Interviewer: What surface does this antibody Fv cover on its target, 5-formyltetrahydrofolate cyclo-ligase from Actinomycetes?

The target sequence is: MPVTKSHLRAEILSARRSLTQQIHDREAALLARHLDALASPGAVVCAYIPVGTEPGSVAMVDDLARRGCTVLLPVAREDENGTPRPLQWGRHVPGALVAAPFGLREPPPPWLPAEQVRDAATVLVPALAVDRDGARLGRGAGYYDRTLSLAAARTMLVAVVRDDELVDHLPSEPHDVRMTHALTPQQGLLALGRGGPAECRGPGGGSST

The starting Fv is: VH: QVQLQESGPGLVKPSETLSLTCTVSGFPVVSSYWHWVRQAPGKGLEWLGVIGWDGITYYNTPFTSRLTISVDTSKNQFSLKLSSVTAADTAVYYCARMNNYALGHWGQGTLVTVSS VL: EIVLTQSPDFQSVTPKEKVTITCRASQSLKHPLHWYQQKPDQSPKLLIKHNSELLSGIPSRFSGSGSGTDFTLTINSLEAEDAATYYCQQNGDKSFTFGQGTKLEIK

Designer: It covers the Phe102 loop and its flanking strands, the stretch around Glu78, loops near Thr53 and Arg139, and a helix carrying Arg9 and Arg17. Binder residues are marked heavy or light, and all others are the target's. Numbering is sequential along each chain. Structures and outcomes alike are computed, with each effect judged by a predicted interface score and nothing measured in a lab.

Interviewer: How does heavy V30W/N100Y fare?

Designer: It is inferior by the score. In CDR-H1, heavy Trp30 trades Leu13 for Arg9. In CDR-H3, heavy Asn100 lies against Arg77 and hydrogen-bonds to the Glu78 backbone, whereas tyrosine only grazes Glu78. Either larger side chain may fit poorly.

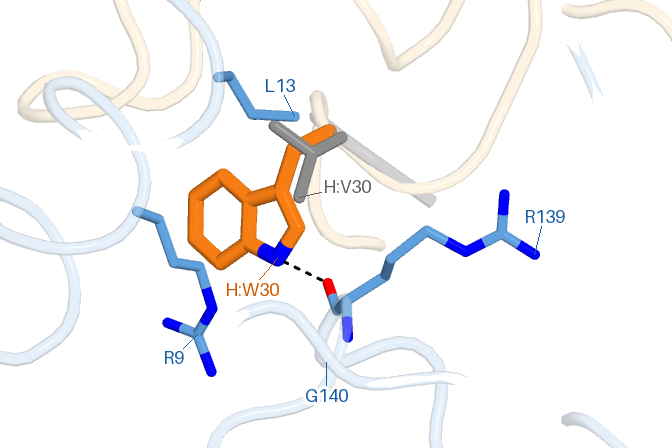
Heavy V30W is shown near Arg9, Leu13 and Arg139, with the old side chain gray, the new one orange and target residues blue. In every panel, a dashed line is a polar contact in that particular model; the text counts only contacts that most of the models share.

Interviewer: And heavy V30R/Y101K?

Designer: It is level with the start, which remains the working design. In CDR-H3, heavy Lys101 keeps the tyrosine's contacts with Ala100, Pro101 and Leu104, and replaces its hydrogen bond to Glu106 with a salt bridge. However, it sits near Arg77, and heavy Arg30 near Arg9, so repulsion may offset any gain.

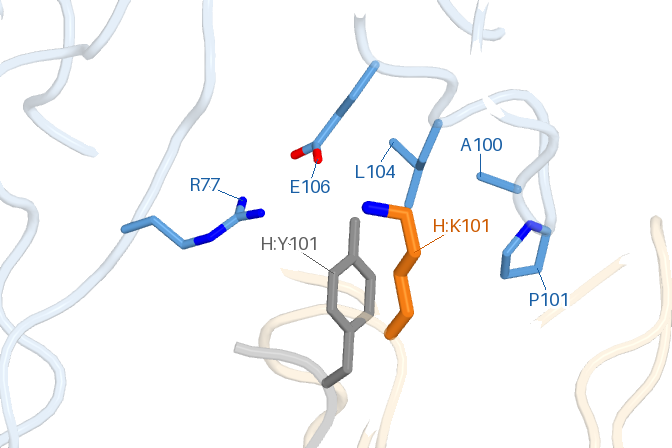
Heavy Y101K is shown with Arg77, Pro101, Leu104 and Glu106.

Interviewer: What about heavy F27Y/Y33F, both in CDR-H1?

Designer: That is superior by the score and becomes the working design. Heavy Tyr27 leaves Pro84 and Ala141 to hydrogen-bond with Glu78, while heavy Phe33 still meets the nonpolar Phe102 and Leu104 without a hydroxyl. Heavy Asp54 also gains a hydrogen bond to Thr53. Neither substitution can be credited alone.

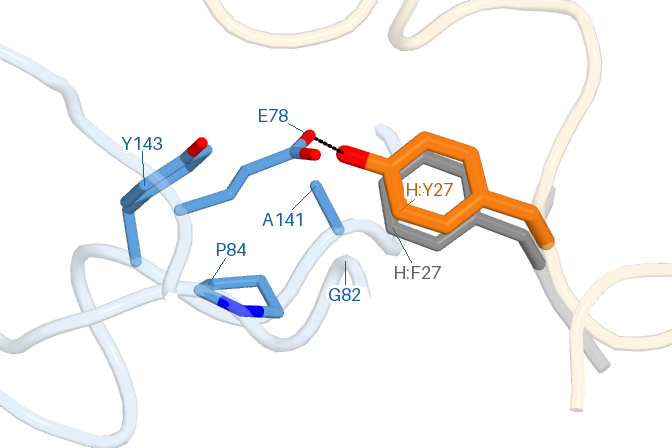
Heavy F27Y is shown with Glu78, Pro84 and Ala141.

Interviewer: What happens with heavy Y58M/N100Y?

Designer: By the score, it is far inferior. It removes a CDR-H2 ring that rests against Phe102, along with the asparagine that bonds to the Glu78 backbone. The prediction cannot place this binder reliably, so what the new side chains do is unknown.

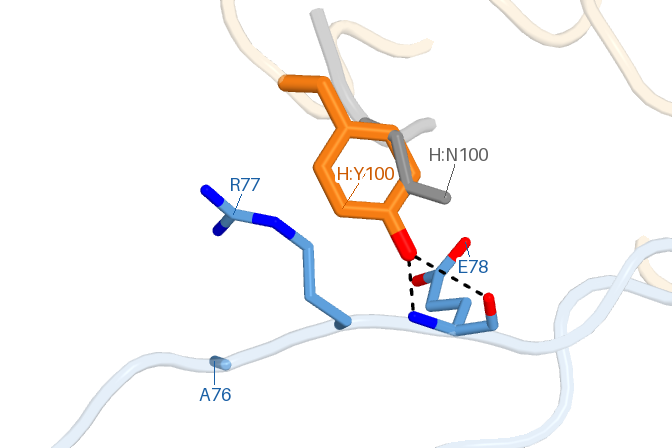
Heavy N100Y is shown with Ala76, Arg77 and Glu78.

Interviewer: And heavy Y27F with light H31F?

Designer: The score is about unchanged, so the working design stays. Heavy Phe27 returns from Glu78 to Pro84 and Ala141, and heavy Asp54 lets go of Thr53. In CDR-L1, light Phe31 covers Ala100 and Pro101 as histidine does, suggesting that either ring suits this nonpolar patch.

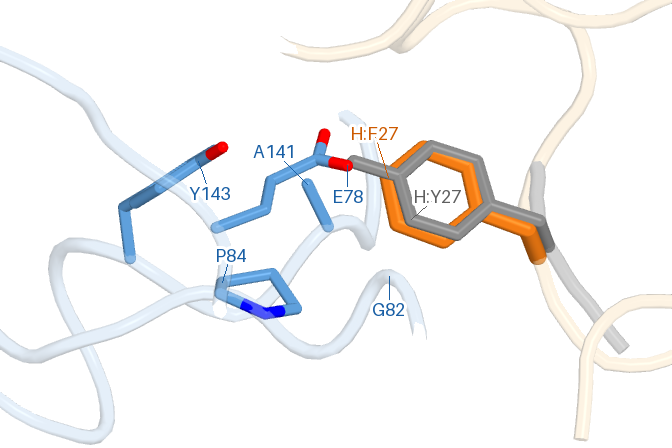
Heavy Y27F is shown with Glu78, Pro84 and Ala141.

Interviewer: How about light L54D/D93S?

Designer: It comes out inferior by the score. In CDR-L2, light Leu54 brushes Glu80, while aspartate makes no lasting contact, perhaps because the two acids repel. In CDR-L3, light Ser93 keeps the backbone hydrogen bond with Phe102. Elsewhere, light His31 loses Pro101, and heavy Ser31 loses its bond to Ala141.

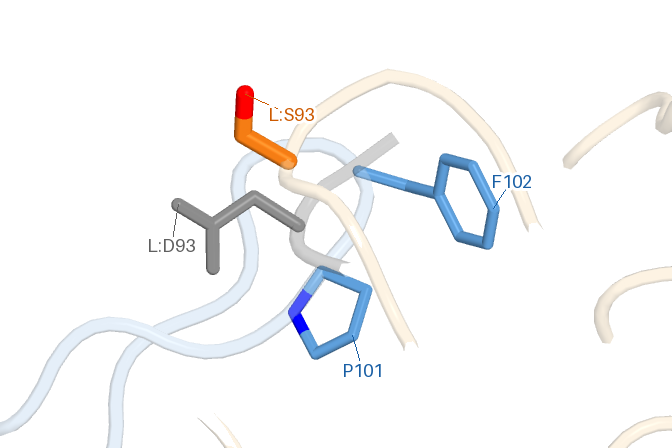
Light D93S is shown with Pro101 and Phe102.

Interviewer: What does heavy N100Y with light F96V do?

Designer: This design is also inferior by the score. Heavy Tyr100 touches Arg77 but lacks the bond to the Glu78 backbone. In CDR-L3, light Phe96 rests against Phe102, which the shorter valine hardly reaches. Both losses plausibly matter.

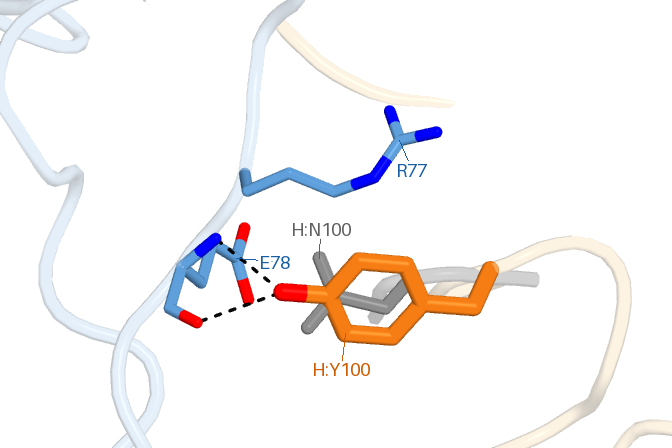
Heavy N100Y is shown beside Arg77 and Glu78.

Interviewer: And heavy F33L/Y101R?

Designer: It is far inferior by the score. Heavy Leu33 only skims Phe102 and Leu104, where the ring sits snugly. Heavy Arg101 bonds to the Ala99 backbone but gives up Leu104 and Glu106, and heavy Asn100 loses its bond to Glu78. Since lysine is tolerated at heavy 101, positive charge alone seems an unlikely cause.

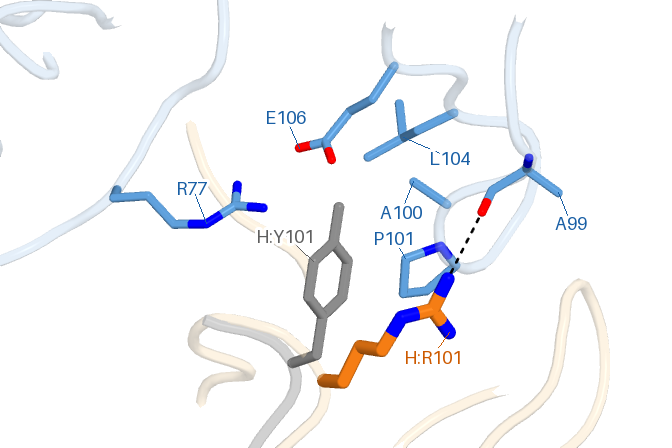
Heavy Y101R is shown with Ala99, Pro101, Leu104 and Glu106.

Interviewer: Where does heavy N100R with light D93W land?

Designer: By the score, it is far inferior to the working design. Heavy Arg100 forms a salt bridge with Glu106, but abandons Glu78 and approaches the positive Arg77. Light Trp93 keeps the backbone bond to Phe102 and adds contacts with Ala99 and Gly103. The additions apparently cannot make up for what is lost.

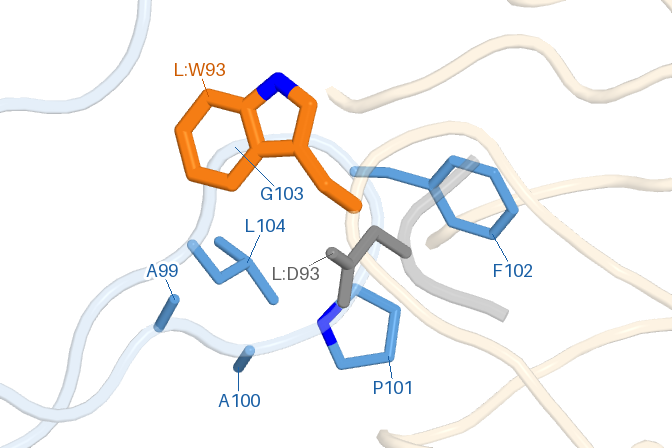
Light D93W is shown with Ala99, Phe102 and Gly103.

Interviewer: What about heavy S31A/G55E?

Designer: It is superior by the score and is carried forward. In CDR-H2, heavy Gly55 has no stable contact, whereas glutamate reaches Arg17 and forms a salt bridge. In CDR-H1, heavy Ala31 nestles against Arg139 and Ala141 without the serine's hydrogen bonds to their backbone. Heavy Tyr27 also loses its bond to Glu78. The new charge pair may outweigh those losses, though the alanine could contribute too.

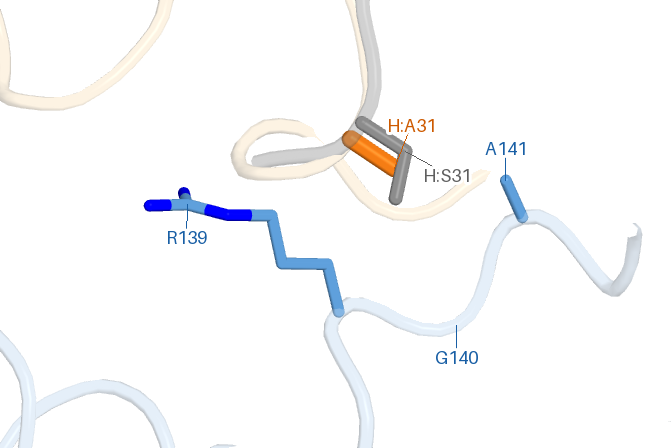
Heavy S31A is shown with Arg139, Gly140 and Ala141.

Interviewer: How does heavy Y27F/W53L compare?

Designer: It is superior by the score, making it the new working design. Heavy Tyr27 now lies against Ala141, and phenylalanine adds Pro84. In CDR-H2, heavy Leu53 keeps the tryptophan's contacts with Val51 and Arg139 but drops Leu104. The smaller residue may fit better, or the hydroxyl at heavy 27 may be a burden once it has no partner.

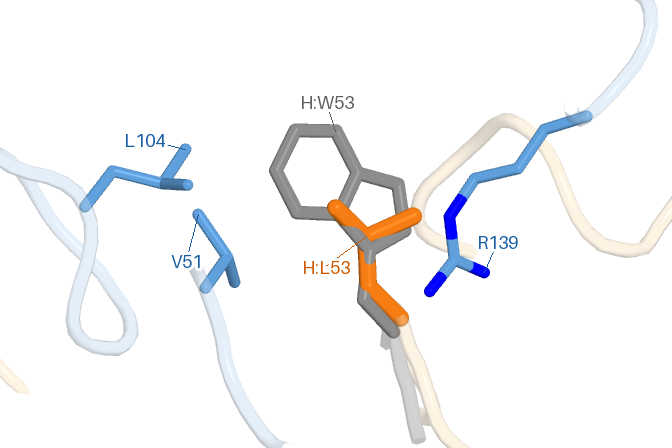
Heavy W53L is shown with Val51, Leu104 and Arg139.

Interviewer: And heavy F27S/Y58P?

Designer: The score is much the same, and the pair is not kept. Heavy Ser27 loses Pro84 and Ala141, while heavy Pro58 still meets Phe102, although heavy Trp47 in the framework no longer does. Heavy Asp54 exchanges its hydrogen bonds to Thr53 for a salt bridge with Arg17, which may compensate.

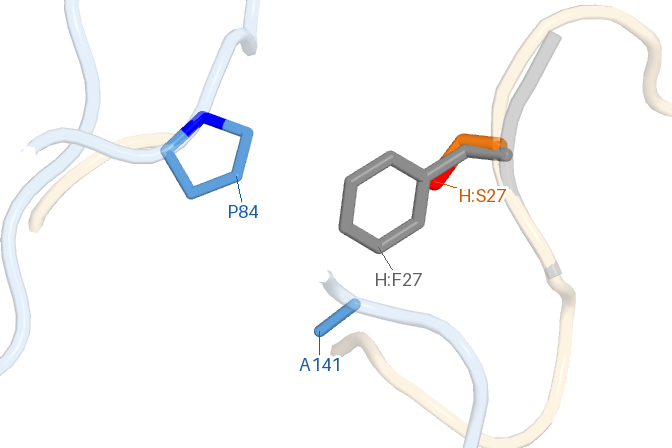
Heavy F27S is shown with Pro84 and Ala141.

Interviewer: What of heavy F33Y with light L55V?

Designer: It is on a par by the score, so the working design stands. Either ring at heavy 33 contacts Phe102 and Leu104, suggesting that the hydroxyl matters little here. In CDR-L2, light Val55 loses only a glancing contact with Glu80.

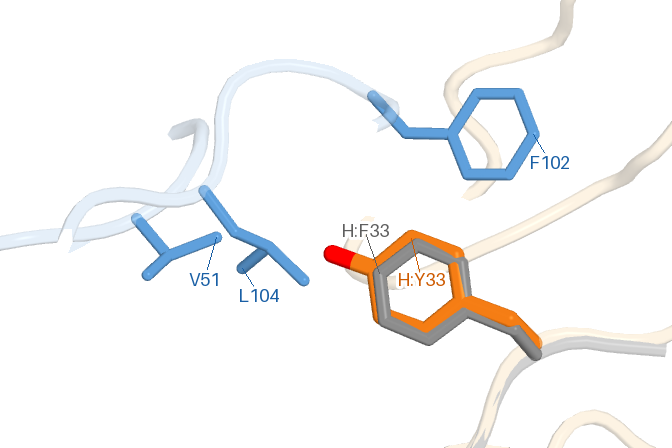
Heavy F33Y is shown with Val51, Phe102 and Leu104.

Interviewer: How does heavy P28L/Y58L do?

Designer: By the score, it is inferior. Heavy Leu28 keeps the contact with Gly140, and heavy Leu58 the one with Phe102. Heavy Trp47 loses Phe102, but that also happens in the level design with heavy Pro58, so the contacts do not readily explain this result. The proline at heavy 28 may help shape CDR-H1.

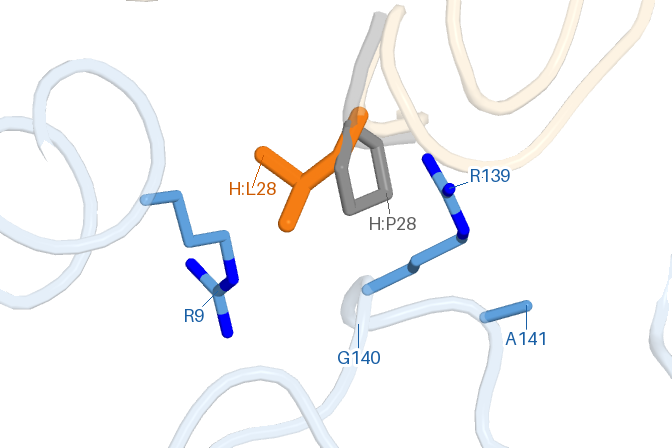
Heavy P28L is shown with Arg139, Gly140 and Ala141.

Interviewer: And heavy M98I with light S95W?

Designer: That design is inferior by the score. In CDR-H3, heavy Ile98 meets Phe102 as methionine does, and in CDR-L3, light Trp95 grazes it as serine does. But heavy Tyr101 loses Ala100 and Leu104, and heavy Trp47 loses Phe102, so the added branching or bulk may displace neighbours.

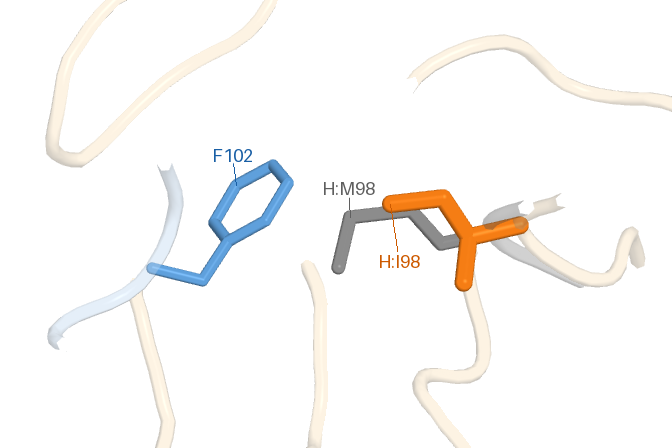
Heavy M98I is shown with Phe102.

Interviewer: Which design is best overall?

Designer: It is the one with heavy S31A/Y33F/W53L/G55E, which is far superior to the start by the score and has a confidently predicted interface. Heavy 27 is back to phenylalanine, and the light chain is unchanged.

Its sequence is: VH: QVQLQESGPGLVKPSETLSLTCTVSGFPVVASFWHWVRQAPGKGLEWLGVIGLDEITYYNTPFTSRLTISVDTSKNQFSLKLSSVTAADTAVYYCARMNNYALGHWGQGTLVTVSS VL: EIVLTQSPDFQSVTPKEKVTITCRASQSLKHPLHWYQQKPDQSPKLLIKHNSELLSGIPSRFSGSGSGTDFTLTINSLEAEDAATYYCQQNGDKSFTFGQGTKLEIK

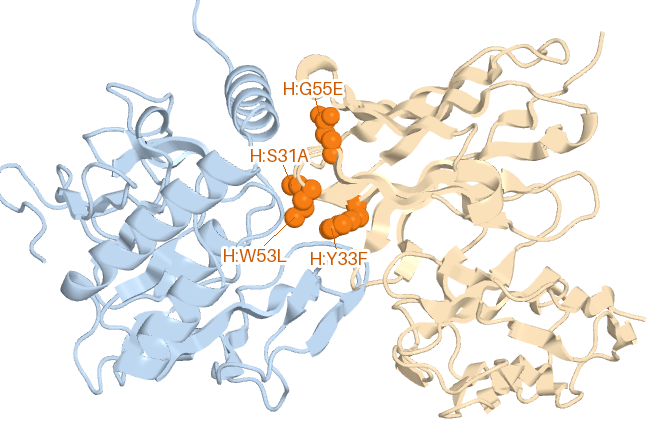
The final complex is shown with the target pale blue, the binder pale orange and the side chains that differ from the start as orange spheres.

Interviewer: What does this target want from a binder?

Designer: The substitutions come in pairs, so any lesson about one position is an inference. The predictions favor a largely nonpolar pocket around Phe102, with phenylalanine or tyrosine at heavy 33, alongside heavy Met98 and light Phe96. Beside it, heavy 101 should span Leu104 and Glu106, as tyrosine and lysine do.

Around Glu78, they favor polar partners: heavy Arg97 for a salt bridge, and heavy Asn99 and heavy Asn100 for hydrogen bonds. Every design that replaces heavy Asn100 is inferior by the score. On the arginine-rich side, they favor acids, with heavy Glu55 facing Arg17 and heavy Asp54 facing Arg139, plus modest nonpolar side chains at heavy 31 and heavy 53. Heavy 27 is more forgiving.

The predictions argue against bulky residues at heavy 100, against trading the rings at heavy 33 or light 96 for smaller side chains, and against crowding the Phe102 pocket.